A binder for this site on the DUF1330 domain-containing protein has two kinds of chemistry to satisfy. Aromatic side chains from helix and strand offer a greasy surface, but beside them lie arginines, a lysine and a glutamate, whose charges are costly to bury without partners. All structures and binding effects described here are computed, not measured.

The target sequence is: MTDLPVHVVANFTVQDAAKYREYEKGFFPILKKHGGEFITFDDSSVTFEGAAPPEGRIVLLKFPSQQAATAWYDDPDYQALSEHRRAGTTLNFLTMVHSIAPRN

The starting binder is a nanobody: QLQLQESGPGLVKPSETLSLTCTVSGGSVDDYGYLWGWIRQPPGKGLEWIGHIWLAGKPKYNPSLENRVTISVDTSKNQFSLKLSSVTAADTAVYYCARRDPHTGDIDHRGQGTLVTVSS

Structure prediction before any mutation:
Amino acid sequence: MTDLPVHVVANFTVQDAAKYREYEKGFFPILKKHGGEFITFDDSSVTFEGAAPPEGRIVLLKFPSQQAATAWYDDPDYQALSEHRRAGTTLNFLTMVHSIAPRN
Amino acid sequence: QLQLQESGPGLVKPSETLSLTCTVSGGSVDDYGYLWGWIRQPPGKGLEWIGHIWLAGKPKYNPSLENRVTISVDTSKNQFSLKLSSVTAADTAVYYCARRDPHTGDIDHRGQGTLVTVSS
Repeated sequence: MTDLPVHVVANFTVQDAAKYREYEKGFFPILKKHGGEFITFDDSSVTFEGAAPPEGRIVLLKFPSQQAATAWYDDPDYQALSEHRRAGTTLNFLTMVHSIAPRN
Repeated sequence: QLQLQESGPGLVKPSETLSLTCTVSGGSVDDYGYLWGWIRQPPGKGLEWIGHIWLAGKPKYNPSLENRVTISVDTSKNQFSLKLSSVTAADTAVYYCARRDPHTGDIDHRGQGTLVTVSS
């Protein structure tokens, strides 16, 4: 059966721009390798309600399936690249979000 | 300091392809925080948006030109380019490369511009 697409949402603050830039430089080739799509980023999000608004940057990705997103995250090249992100940011979450199955 | 520099032939024959390159210094074309694109100004007329590319997505083009336009990026040379096929005299213009804010679309840096004349 065809897997449903998934989204990945990240929220983080950039603490060291130079370290984070090293993550950015390698990000897109690995994303594309796994069929990922960069939907948007936002540094100026507007929170309408809630006690704990996001801080810093929000990133939204889309993958063709849960398997693709998991393979992307588990890719040793991505994990090595992510050390730059971990060193340069305070990460609130990096979370996969499932789609609702269509009824037809 | 960020600088954008257009390069390419200033004279192109009708029906051929106009090809320009923008070289970026003091910044990086693989910065997904920006759009990289082209505008032009025909003699005596206003500025016309040609198109732009966002590294994370597909190029977007002016609908009136989209069948003839290709914009591409060469991250190894820190350049992006414009190809406009099947040119006519109407494509004579000063061509500018530009960096844009991806949320507003506003230009924050523009090249000096280069005149391209389409003539026999």

Numbering runs sequentially along each chain, not by an antibody scheme. In the binder's CDR1, Tyr32 hydrogen-bonds to target Tyr20 and Arg57 and lies against target Glu24, Phe28, Phe38 and Phe41. CDR2 covers the same phenylalanines, and CDR3 meets target Phe41.

The first step puts methionine in place of Ser28, serine in place of Asp30 and phenylalanine in place of Tyr32, and is predicted to be deleterious. The variant cannot be placed reliably on the target. It gives up the groups that bonded to target Arg21, Tyr20 and Arg57, any of which might matter.

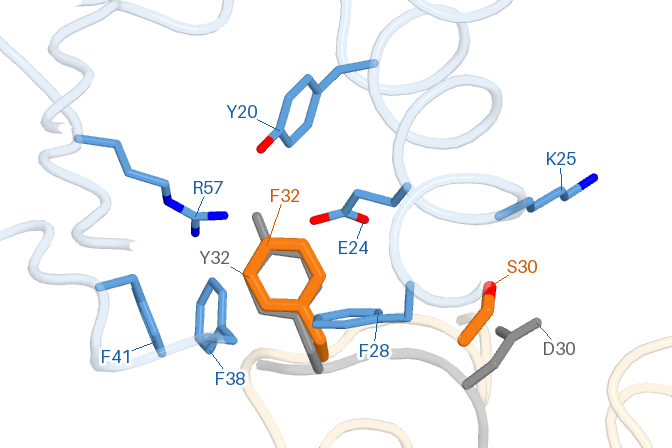
Phenylalanine in place of Tyr32 and serine in place of Asp30 near target Tyr20, Lys25 and Arg57, with old side chains gray, new ones orange and target residues blue. In every panel, a dashed line is a polar contact in that particular model; the description keeps to bonds found in a majority of the models.

Phenylalanine in place of Tyr32, tyrosine in place of Gly33, valine in place of Leu55 and threonine in place of Arg100 give a predicted loss. No dependable pose emerges. The binder's Tyr32 hydroxyl is again missing, but its share cannot be separated out.

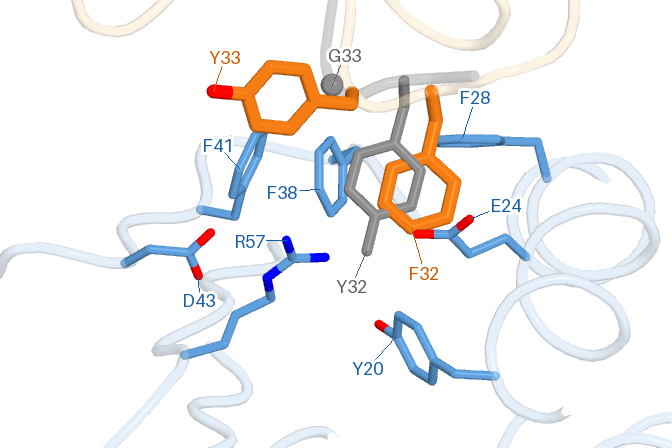
Phenylalanine in place of Tyr32 and tyrosine in place of Gly33, near target Phe41 and Arg57.

With lysine in place of Ser28, leucine in place of Tyr32 and valine in place of Ala56, the nanobody is predicted to bind worse. Its placement is uncertain. Lysine might repel target Arg21, and leucine cannot make the tyrosine's hydrogen bonds.

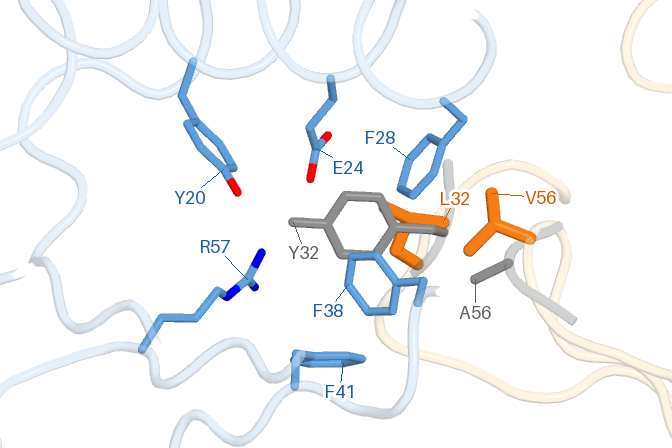
Leucine in place of Tyr32 and valine in place of Ala56, near target Phe28 and Phe38.

Next come tryptophan in place of Asp30, methionine in place of Gly33, leucine in place of Trp54 and phenylalanine in place of Ala56, and the modelled interaction gets weaker. The original CDR2 pair lay against target Phe38; resizing both may spoil that fit, though there is no trustworthy pose to check.

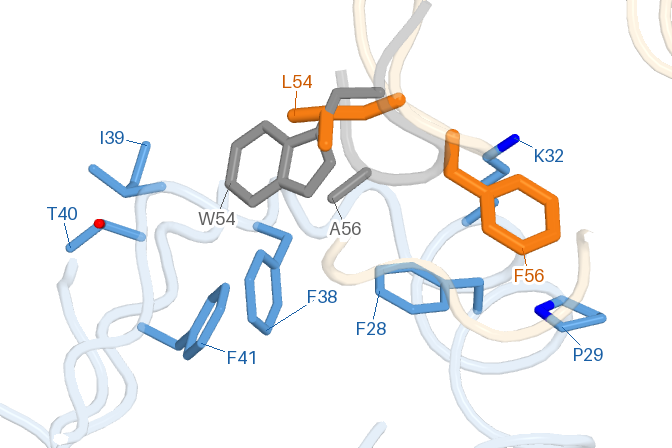
Phenylalanine in place of Ala56 and leucine in place of Trp54, overlaid on the earlier pose near target Phe28, Phe38 and Phe41.

Threonine in place of Asp31, alone, is predicted to be deleterious. Removing a negative charge beside target Glu24 looks sensible, yet the variant finds no convincing pose, and the contacts do not explain why.

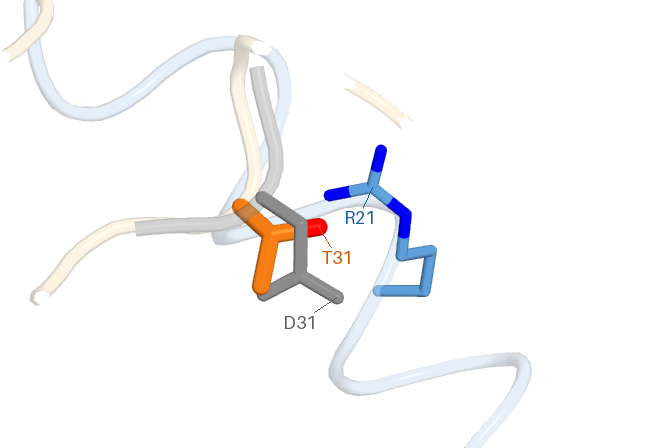
Threonine in place of Asp31, near target Arg21.

Still on the starting design, glutamate in place of Gly33 and valine in place of Leu55 bring a predicted gain. Glycine only grazed target Phe41, whereas glutamate lies against it and forms a salt bridge with target Arg57, despite approaching the like charge of target Glu24. Valine keeps leucine's contact with target Phe28. The bridge is a plausible cause, though not isolated, and both edits are carried forward.

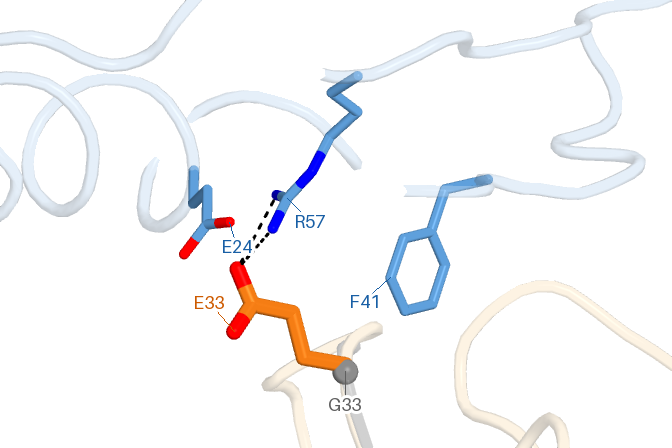
Glutamate in place of Gly33, among target Glu24, Phe41 and Arg57.

Threonine in place of Asp31, asparagine in place of Tyr32, serine in place of Glu33 and aspartate in place of Ala56 produce a large predicted loss. The pose is unresolved, but the central ring and the bridge to target Arg57 are removed, and a charge arrives where alanine met the target's phenylalanines.

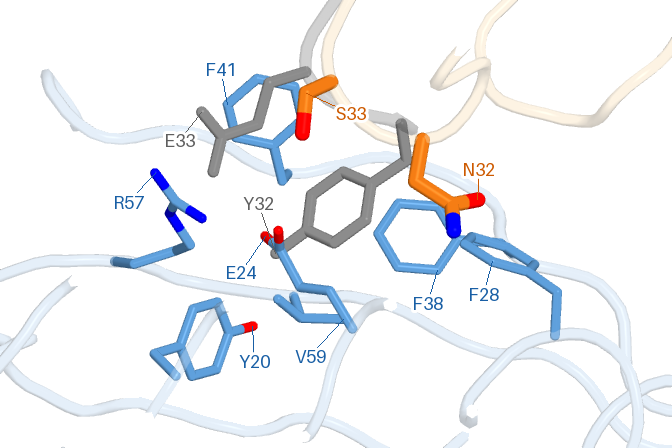
Asparagine in place of Tyr32 and serine in place of Glu33, overlaid on the earlier pose near target Tyr20, Phe41 and Arg57.

Threonine in place of Asp31, now made on the best design so far, is predicted to be beneficial and is kept. A hydrogen bond to target Glu24 replaces the repulsion, although binder Asp30 loses its bridge to target Arg21 and binder Glu33 leaves target Phe41. The same edit was unfavorable earlier, so its value seems to depend on context, perhaps on Glu33 anchoring the binder's loop.

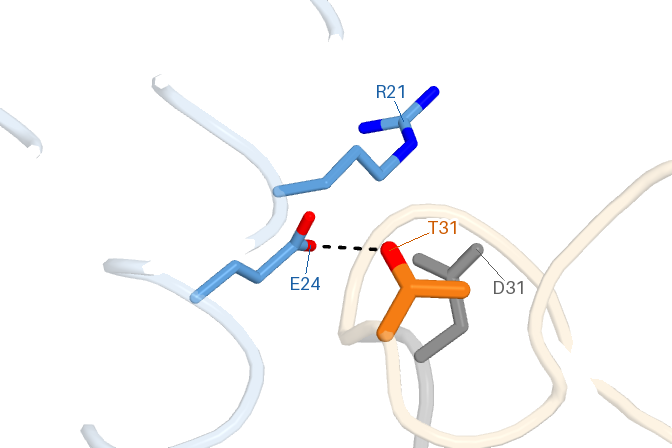
Threonine in place of Asp31, beside target Arg21 and Glu24.

With tryptophan in place of Asp30, arginine in place of Thr31 and isoleucine in place of Val55, the modelled interaction gets stronger. Aspartate touched only target Lys25; the indole spreads across target Arg21, Glu24 and Lys25, whose aliphatic stems can support a ring. The new arginine pairs with target Glu24 while lying against the like-charged target Arg21, and isoleucine stays on target Phe28. All three edits are retained.

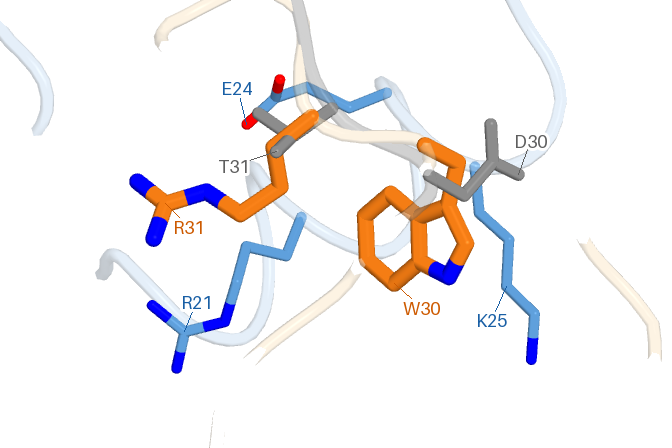
Tryptophan in place of Asp30 and arginine in place of Thr31, against target Arg21, Glu24 and Lys25.

Asparagine in place of Trp30, valine in place of Tyr32 and histidine in place of Glu33 are predicted to be strongly deleterious. No reliable complex results, probably because CDR1 surrenders both large rings and its charge partner for target Arg57.

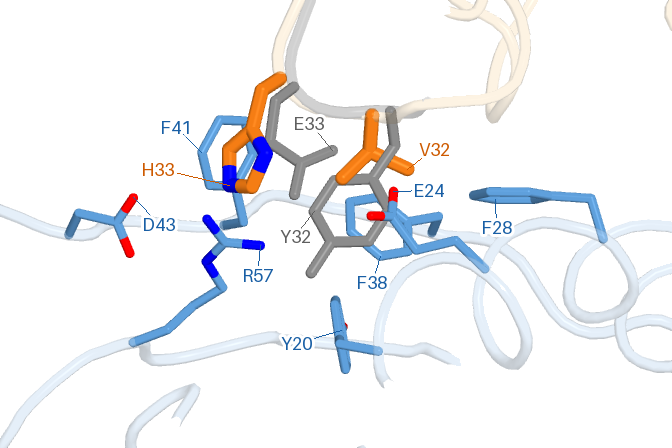
Valine in place of Tyr32 and histidine in place of Glu33, overlaid on the earlier pose near target Phe41 and Arg57.

A variant with aspartate in place of Trp30, tyrosine in place of Glu33, serine in place of Trp54 and leucine in place of Gly105 is predicted to bind far worse. Its contacts cannot be assigned, but the departing side chains covered the target's helix, Arg57 and Phe38; the glycine had no consistent partner.

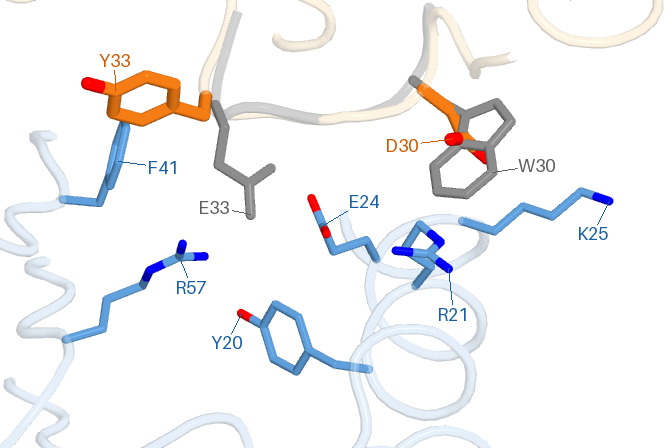
Tyrosine in place of Glu33 and aspartate in place of Trp30, overlaid on the earlier pose near target Arg21, Lys25 and Arg57.

Threonine in place of Arg31, by itself, gives a predicted loss. Threonine hydrogen-bonds to target Arg21 and Glu24, and binder Glu33 gains a bridge to that arginine. This apparently fails to repay the lost salt bridge to target Glu24 and the retreat of binder Trp30 from both residues.

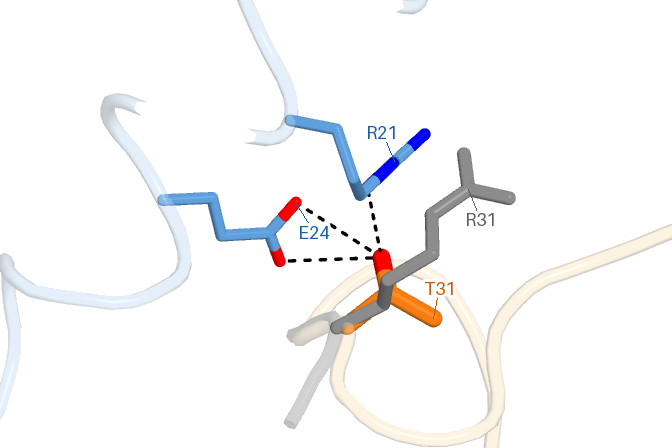
Threonine in place of Arg31, beside target Arg21 and Glu24.

The next step combines glycine in place of Ser28, threonine in place of Arg31, valine in place of Ile55 and valine in place of Pro102, and is predicted to be beneficial. Glycine brushes target Arg21, which serine no longer held, and threonine rests on target Arg21 and Glu24. The valines preserve contacts with target Phe28 and Phe41. Binder Trp30 trades packing on target Arg21 for a hydrogen bond to its backbone, and framework Thr75 reaches target Lys25. Since threonine alone was unfavorable, its companions presumably compensate, perhaps by letting the loops resettle. All four are carried forward.

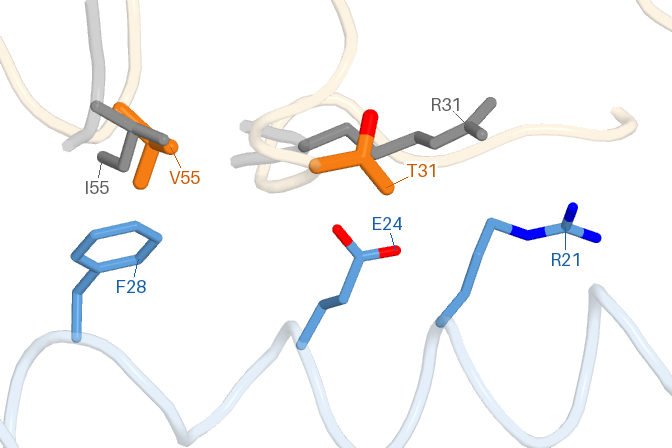
Threonine in place of Arg31 and valine in place of Ile55, near target Arg21, Glu24 and Phe28.

With aspartate in place of both Trp30 and Thr31, the modelled interaction gets much weaker. Binder Asp30 bridges to target Arg21, but the indole's packing is gone and binder Asp31 faces the like charge of target Glu24. The damage seems to spread, since binder Tyr32 loses its packing on target Tyr20 and Arg57 and its backbone hydrogen bond to target Glu24.

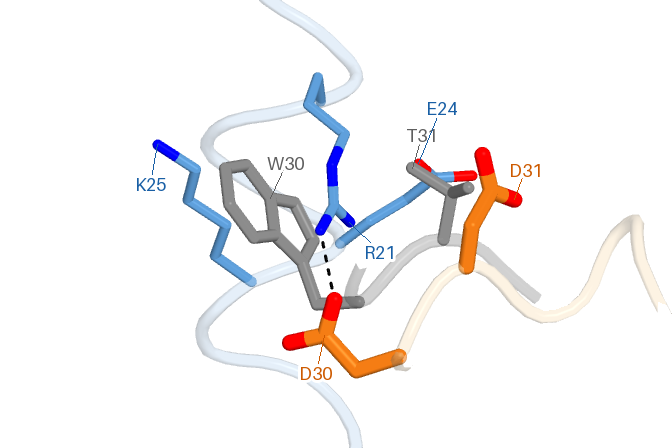
Aspartate in place of Trp30 and Thr31, near target Arg21, Glu24 and Lys25.

Isoleucine in place of Gly27 and histidine in place of both Trp30 and Ala56 give a large predicted loss. The histidines keep their predecessors' partners, and isoleucine adds packing on target Arg21. Binder Trp54 takes over from Val55 on target Phe28, and framework Thr75 leaves target Lys25. These shifts hardly explain so large an effect.

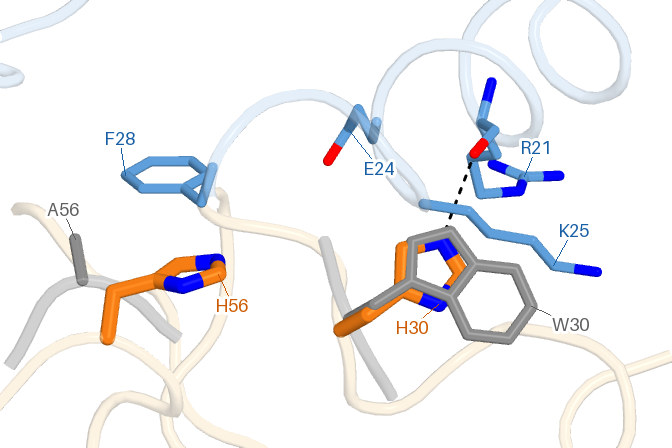
Histidine in place of Trp30 and Ala56, near target Arg21, Glu24, Lys25 and Phe28.

Glycine in place of Glu33, phenylalanine in place of Val102 and arginine in place of His103 are predicted to be highly deleterious. The binder has no well-defined placement. All three original residues lay on target Phe41, with histidine bonding to its backbone and glutamate bridging to target Arg57, so that whole flank is probably disturbed.

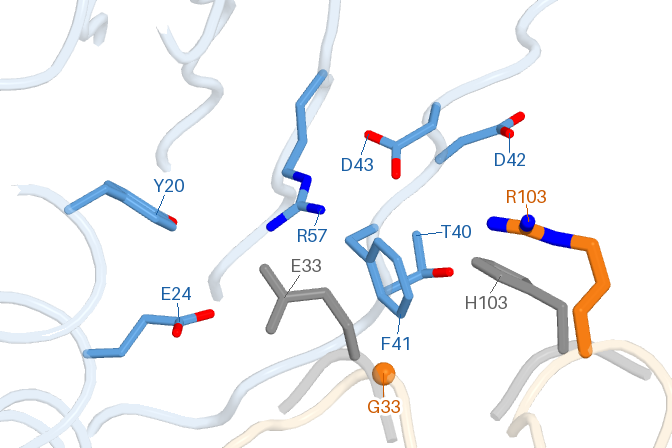
Glycine in place of Glu33 and arginine in place of His103, overlaid on the earlier pose near target Phe41 and Arg57.

Given aspartate in place of both Trp30 and Thr31, leucine in place of Val55 and isoleucine in place of Val102, the nanobody is predicted to bind much worse. The larger aliphatic residues still meet target Phe28 and Phe41. Suspicion falls on the aspartates, which were costly by themselves: despite a bridge to target Arg21, the repulsion with target Glu24 returns and binder Tyr32 loses the same contacts.

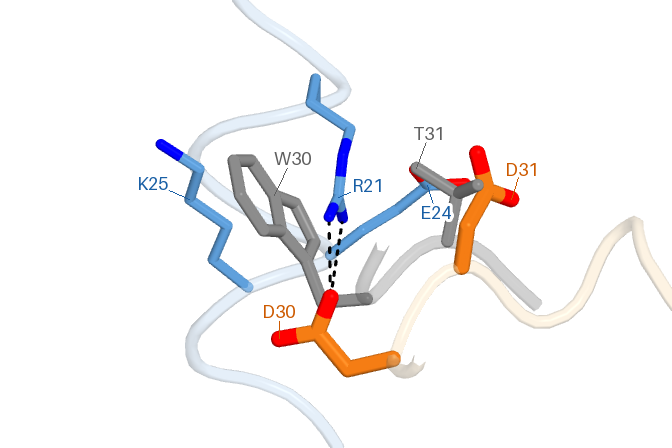
Aspartate in place of Trp30 and Thr31, beside target Arg21, Glu24 and Lys25.

The best design overall comes from the thirteenth step and is predicted to bind far better than the start, with a confidently modelled interface. Its new residues are Gly28, Trp30, Thr31, Glu33, Val55 and Val102.

Its sequence is: QLQLQESGPGLVKPSETLSLTCTVSGGGVWTYEYLWGWIRQPPGKGLEWIGHIWVAGKPKYNPSLENRVTISVDTSKNQFSLKLSSVTAADTAVYYCARRDVHTGDIDHRGQGTLVTVSS

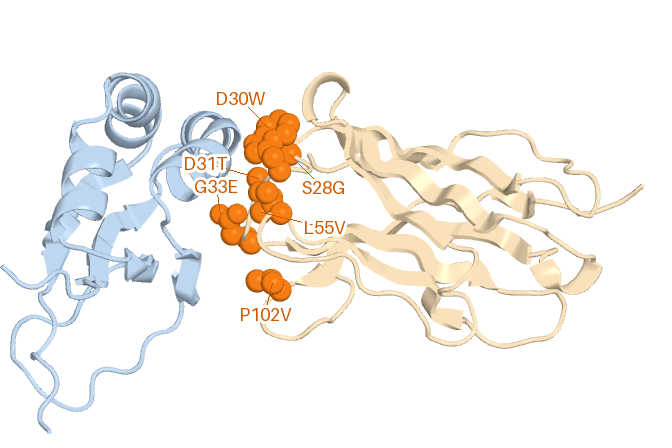
The whole final complex, with the target pale blue, the binder pale orange and side chains that differ from the start as orange spheres.

The predictions favor an interface carried by CDR1: tyrosine at 32, offering a ring to the target's phenylalanines and hydrogen bonds to its Tyr20 and Arg57; glutamate at 33 to pair with that arginine; and tryptophan at 30 across the helix. These preferences are inferred from combined edits. Binder position 31, facing target Glu24, suits arginine or threonine, depending on its neighbors.

Around this core, they favor binder Trp54 on target Phe38, an aliphatic residue at 55 and alanine at 56 on target Phe28, and binder Val102 and His103 on target Phe41. They disfavor paired aspartates at 30 and 31, and every combination tried that replaces the binder's Tyr32, Glu33, Trp54 or Ala56.